Biochemist: The target is bacterial ribose-5-phosphate isomerase B: MKIAVCSDELYPVNEFVVRELERLGHQVILFGAIKSRQNESWIQTAQIAAEAIHHGECDEGIFFCWTGTGICIVANKIPGIRAALCTDAQTAKGARIWNRANVLALSNRLVTQDLAKEILDSWFNTKVDEEDEQIIKEIEAIERKHY

The starting nanobody is: DVQLVESGGGLVQAGGSLRLSCAASGFTFSESDMYWGRQAPGKGREWVSGIDPDGSRTAYASSVKGRFTISRDNAKNTLYLQMNNLKPEDTALYYCVKLKIIDLPRYGAGLVISYWGQGTQVTVSS

Modelled complex:
């Protein structure tokens, strides 16, 4: 898959995640501070990366900020984005199975390399039934109703 | 044509040290992000350590931090990995990897491309 990876500030865990995504066979597209090596707006970073997913340039995303909450909020403003803030592998599994999340939000403050590996393994190894689109259609109906 | 040739592998006792080298050609080495990867028997490749073009930023996998040191000599187009206090778990084929970031101007984004060498074997006996 083509994975959008972004952060508003550059942290060592960001580089680790990029290498793990390559190990898992994904194409990585860098946004924000991970690309520029300079601190950037968390709002603009999340918006731009989420828009790349919305337009089909990326399939999914892994978005970082300090708490993970800000980029999660902004990503979810973009149509078709289902961002989930995850702090462990079980939450990541649940976000995939139950919520059909397509953007993993992570905290630069909390997530270590070992925890990130566990979360990513759970996120990408969790099988999602692509034919069961009812949850997605219900979420999209809410979006269309207000936009 | 990108060429990455690793050397310095071998058999070493647990607790020992090795220094790996990677001779790079076919690109501007001093402008490239570089890293070491490894593949243990029966396992997938894993990232070990990375270094930016001028050597000012380094990063390490948690399993090797404090034991391994990545460095580069841009005048010699050579990447290094100093491995100290080696453990049997460090047994792997070690790869030199060149990163390239292709600018995607529409989003201010960058596509990551990696080029891998042939590898050098490191075997750590107990």

Where do they meet?

Structural biologist: The nanobody's CDR3 pairs with the target strand spanning Val28 to Phe31, near Lys35 and Glu57. Its framework, CDR1 and CDR3 also reach the target helix bearing Arg19 and Glu22. Numbering is sequential along each chain. All structures and outcomes here are computed, with no experimental confirmation.

Biochemist: Is the candidate with Tyr107 to Leu and Gly108 to Asp, in CDR3, a worse binder than the start?

Structural biologist: No, it is predicted to be better, and becomes the baseline. Tyr107 lay against target Phe31, Ile48, Ala52 and Glu57 and hydrogen-bonded to His55. Leu keeps only Glu57, and Asp108 merely grazes the target. Framework Trp47 gains a hydrogen bond to target Arg19's backbone, but the contacts don't readily explain the improvement.

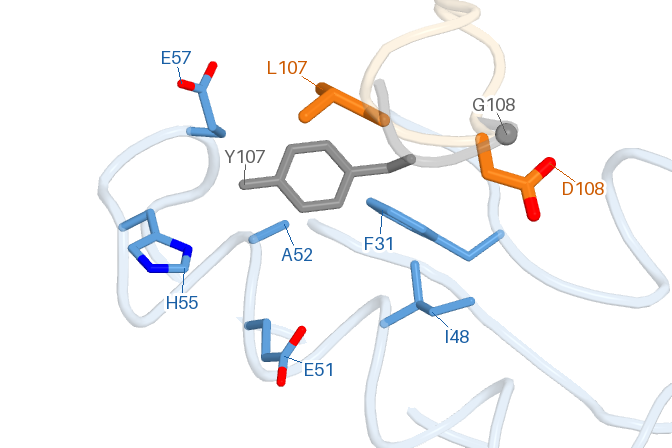
Tyr107 to Leu and Gly108 to Asp near target Phe31, His55 and Glu57, with old side chains gray, new ones orange and target residues blue. Dashes in these pictures mark polar contacts in a single prediction; only those that persist from model to model count as bonds in the text.

Biochemist: Would Phe29 to Ile in CDR1, with Asp103 to Glu in CDR3, tighten or loosen the grip?

Structural biologist: Loosen it, in the model. Binder position 29 has no lasting target contact either way, and Glu103 preserves the salt bridge to target Lys35. Trp47 loses its new hydrogen bond while Asp108 gains a bridge to Lys35, leaving the cause unclear.

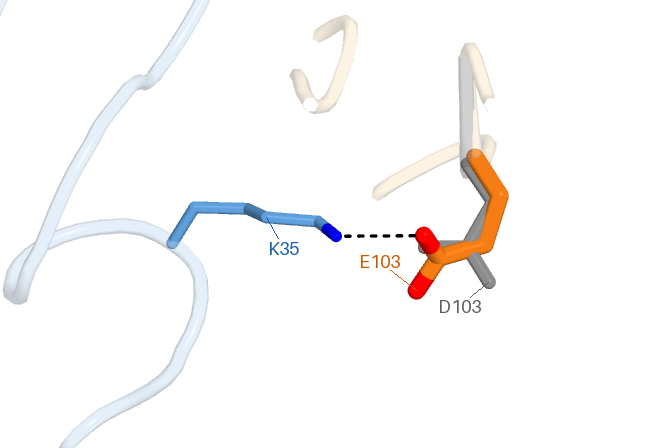
Asp103 to Glu beside target Lys35.

Biochemist: Do Gly50 to Ser in CDR2 and Leu99 to Phe in CDR3 do anything to binding?

Structural biologist: Yes, they strengthen predicted binding, and both carry forward. Leu99 only brushed target Arg19, whereas Phe rests against Arg19 and Glu22. A flat ring plausibly suits the carbon stems of those charged residues. Ser50 makes no stable contact here, though it may contribute.

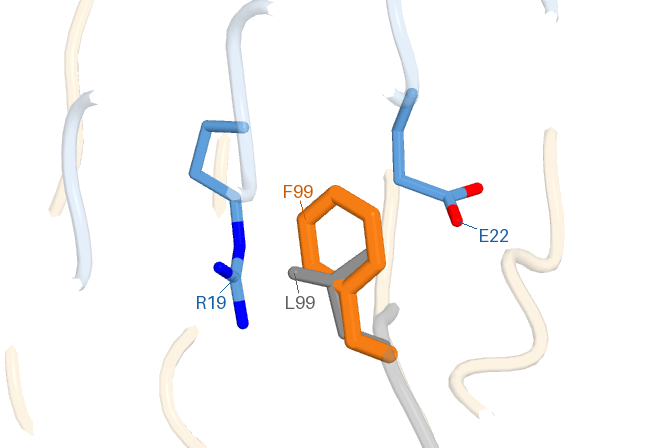
Leu99 to Phe beside target Arg19 and Glu22.

Biochemist: Weaker or stronger with Tyr35 to Ser in CDR1 and Ser114 to Thr in CDR3?

Structural biologist: Weaker, by prediction. Tyr35 leaned on target Arg19, while Ser just skims Glu15. Thr114 retains the hydrogen bond to target Glu22, but binder Val112 loses touch with that residue. Perhaps the added methyl disturbs the fit.

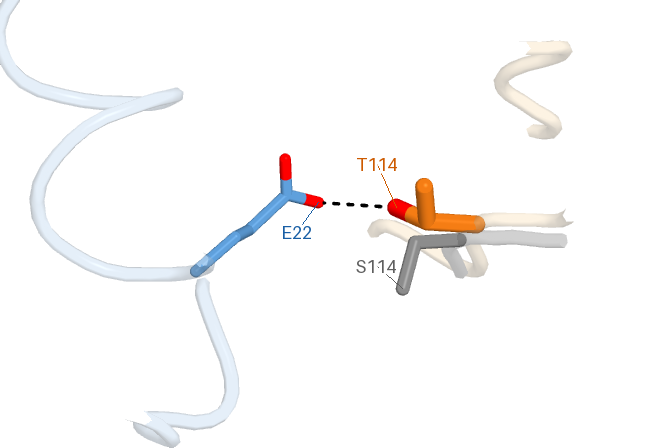
Ser114 to Thr beside target Glu22.

Biochemist: Do Gly110 to Asn and Val112 to Tyr, in CDR3, favour binding or disfavour it?

Structural biologist: They strongly disfavour it in the model. Both keep their backbone hydrogen bonds to the target strand, and Asn adds packing against Leu30 and Lys35. However, binder Ile101 loses Leu30, and Asp103 cedes its Lys35 bridge to Asp108. The larger side chains may crowd the loop.

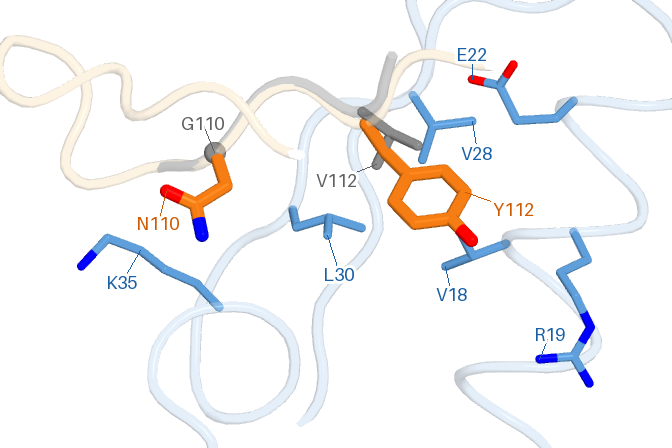
Gly110 to Asn and Val112 to Tyr near target Val18, Glu22, Val28, Leu30 and Lys35.

Biochemist: Is the candidate with Phe99 to Ile and Ile101 to Leu, in CDR3, worse than the baseline?

Structural biologist: Yes, it is predicted to be worse. Ile99 keeps target Arg19 but loses Glu22, and Leu101 keeps Leu30 but loses Lys35. Binder Val112 also parts from Glu22. These shapes seem to cover the site less well.

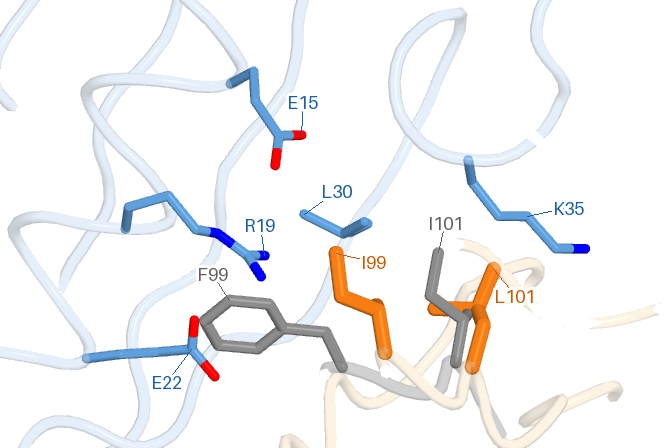
Phe99 to Ile and Ile101 to Leu near target Arg19, Glu22, Leu30 and Lys35.

Biochemist: Would Tyr35 to Gly in CDR1, with Leu111 to Met in CDR3, tighten or loosen the grip?

Structural biologist: Tighten it, the model says, making this the baseline. Leu111 touched target Gln27, and the longer, flexible Met reaches Ile29 too. Gly35 gives up target Arg19, and Phe99 loses Glu22. Meanwhile, Trp47 settles against target Glu15 and Phe16, and Asp33 bridges to Arg37. Those gains also appear in weaker candidates, so Met's reach may matter, though neither swap is isolated.

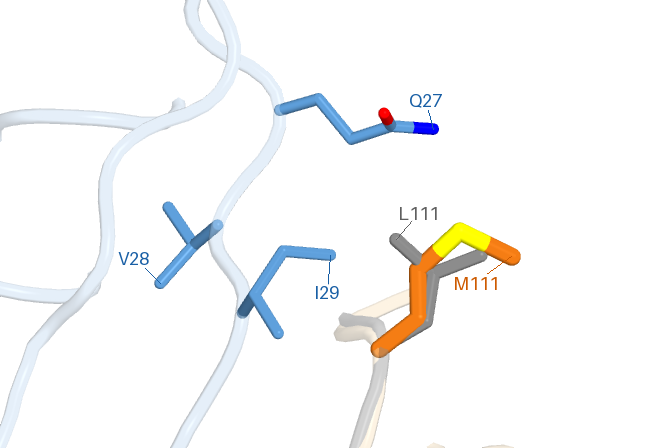
Leu111 to Met beside target Gln27, Val28 and Ile29.

Biochemist: Do Leu107 to Phe and Ser114 to Gly, in CDR3, affect binding at all?

Structural biologist: Yes, they sharply weaken predicted binding, leaving no reliable pose. Leu107 rested on target Glu57, and Ser114 hydrogen-bonded to Glu22. Glycine lacks that hydroxyl and makes the backbone more flexible, which could matter, but Phe may share the blame.

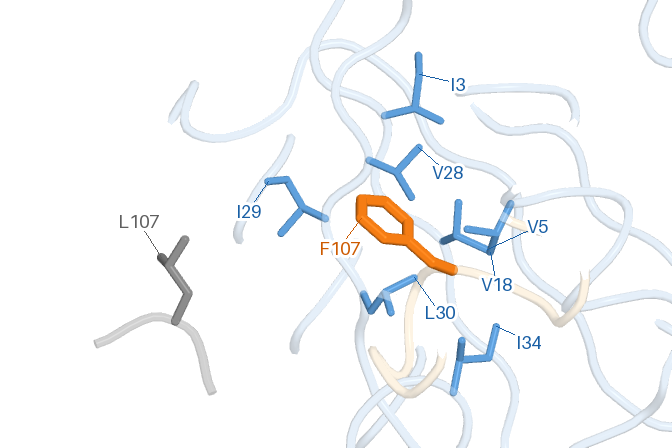
Leu107 to Phe, laid onto the earlier design's pose, with target Val28, Ile29, Leu30 and Ile34.

Biochemist: Weaker or stronger with Leu107 to Arg and Ser114 to Arg?

Structural biologist: Weaker, as modelled. Arg107 adds salt bridges to target Glu51 and Glu57, and Arg114 bridges to Glu22. But Arg114 also sits near the target's positive Arg19, Phe99 loses Arg19, and Val112 loses Val18 and Glu22. Repulsion and lost packing probably outweigh the new bridges.

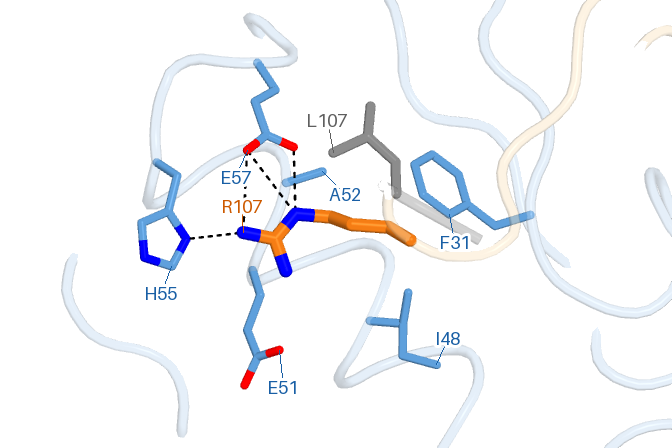
Leu107 to Arg near target Ile48, Glu51, His55 and Glu57.

Biochemist: Do Ile101 to Arg and Val112 to Gly, in CDR3, favour binding or disfavour it?

Structural biologist: They heavily disfavour predicted binding, and the model cannot place the binder confidently. Both original residues touched target Leu30, with Val112 also meeting Val18, Glu22 and Val28. Adding charge and removing a side chain likely spoils this largely hydrophobic patch.

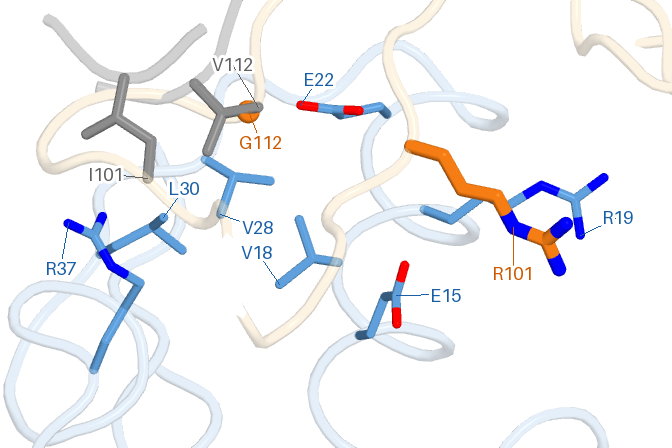
Ile101 to Arg and Val112 to Gly near target Val18, Glu22, Val28 and Leu30.

Biochemist: Is the candidate with Ile113 to Val and Ser114 to Ile, in CDR3, worse than the baseline?

Structural biologist: Yes, far worse by prediction. Val113 drops a faint contact with target Glu22. Ile114 touches Glu22 but cannot hydrogen-bond as Ser did, and Val112 again loses Val18 and Glu22. That suggests position 114 needs something small and polar.

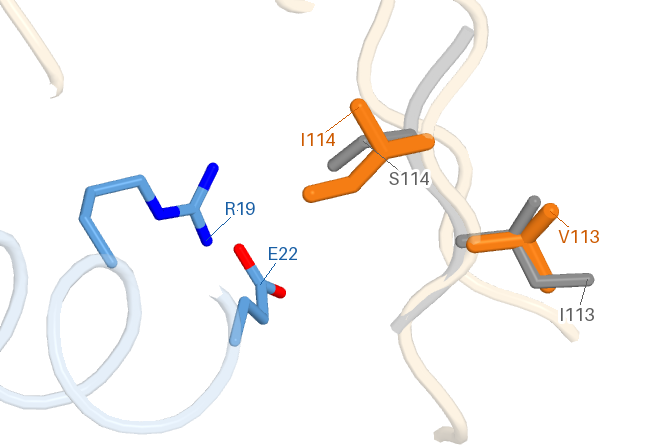
Ile113 to Val and Ser114 to Ile beside target Arg19 and Glu22.

Biochemist: Would Leu104 to Ile and Ala109 to Pro, in CDR3, tighten or loosen the grip?

Structural biologist: Loosen it greatly, in the model, with no dependable pose. Leu104 lay on target Ile29, and Ala109 on Phe31. Proline's rigid ring might distort the backbone just before Gly110 pairs with the target strand.

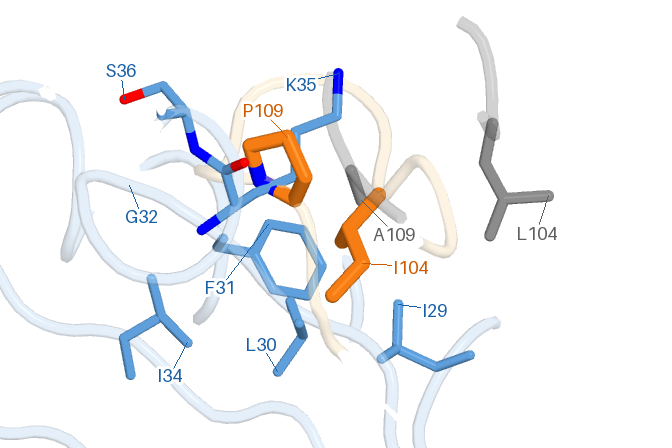
Leu104 to Ile and Ala109 to Pro, laid onto the earlier design's pose, near target Ile29 and Phe31.

Biochemist: Does Ser50 to Tyr in CDR2, with Ala109 to Pro, do anything to binding?

Structural biologist: Yes, predicted binding falls steeply, and the pose is again uncertain. In this baseline, Ser50 hydrogen-bonds to target Glu15, where Tyr may be too bulky. Proline is shared with the previous candidate, making it a suspect, though it never appears alone.

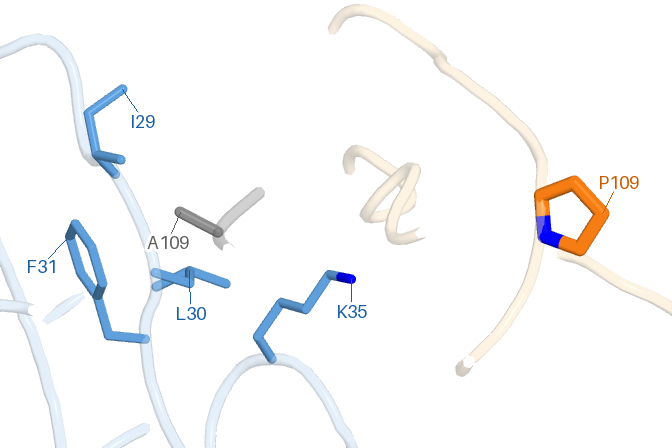
Ala109 to Pro, laid onto the earlier design's pose, near target Leu30 and Phe31.

Biochemist: Weaker or stronger with Asp33 to Asn in CDR1 and Asp52 to Ser in CDR2?

Structural biologist: Much weaker, by prediction, with no trustworthy pose. Asp33 formed a salt bridge with target Arg37, and Asp52 lay at the edge of contact with it. Both swaps remove negative charge that presumably complements this arginine.

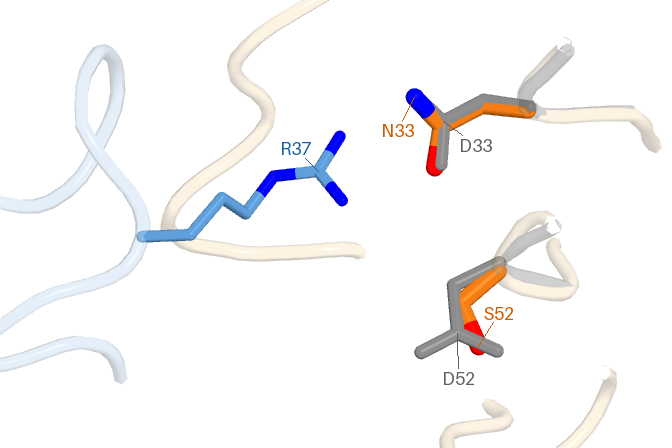
Asp33 to Asn and Asp52 to Ser, laid onto the earlier design's pose, beside target Arg37.

Biochemist: Do Asp33 to Tyr and Ala109 to Gly favour binding or disfavour it?

Structural biologist: They strongly disfavour it in the model, which finds no convincing placement. Tyr cannot replace the salt bridge to target Arg37, and Gly lacks the methyl that met Phe31. Either loss could be responsible.

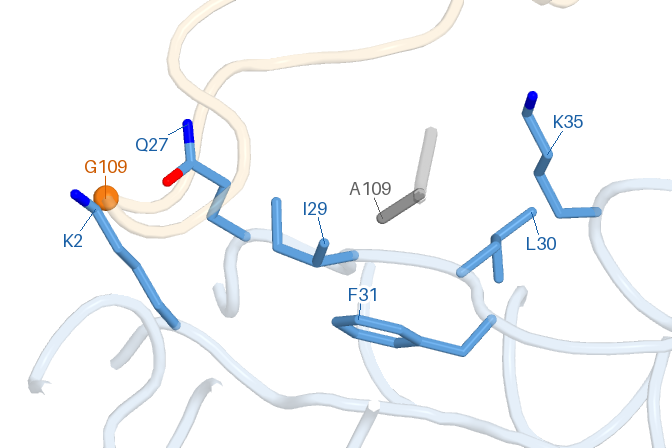
Ala109 to Gly, laid onto the earlier design's pose, near target Leu30 and Phe31.

Biochemist: Which design is best overall?

Structural biologist: The one carrying Gly35, Ser50, Phe99, Leu107, Asp108 and Met111, predicted to bind far better than the start, with a confident interface: DVQLVESGGGLVQAGGSLRLSCAASGFTFSESDMGWGRQAPGKGREWVSSIDPDGSRTAYASSVKGRFTISRDNAKNTLYLQMNNLKPEDTALYYCVKFKIIDLPRLDAGMVISYWGQGTQVTVSS

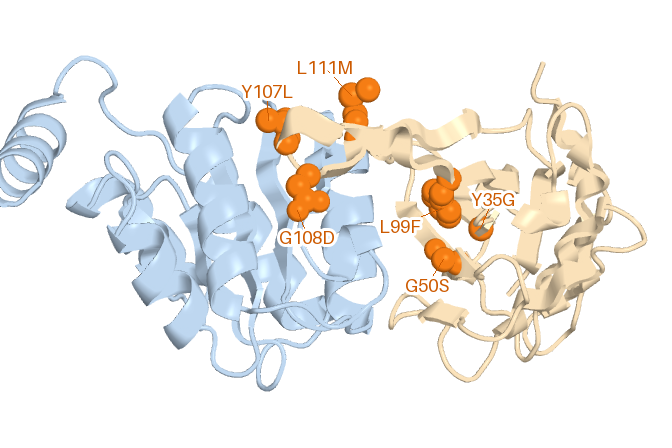
The final complex, with the target pale blue, the binder pale orange and side chains that differ from the start as orange spheres.

Biochemist: What does this target want from a binder?

Structural biologist: The predictions favour a CDR3 paired with the target strand through Gly110 and Val112, with hydrophobic support from Ile101, Leu104, Ala109 and Met111. Along the target helix, they favour aromatic Trp47 and Phe99 against Arg19, and small hydroxyl side chains, Ser50 and Ser114, for Glu15 and Glu22. Acidic Asp33 and Asp103 complement target Arg37 and Lys35, while framework Tyr60 and Ser62 hydrogen-bond to target Gln113 and Asp114.

Since the swaps come in pairs, individual blame is tentative. Still, the predictions argue against neutralising Asp33, replacing Ala109 or Ser114, enlarging Gly110, resizing Val112, or adding salt bridges at the expense of packing.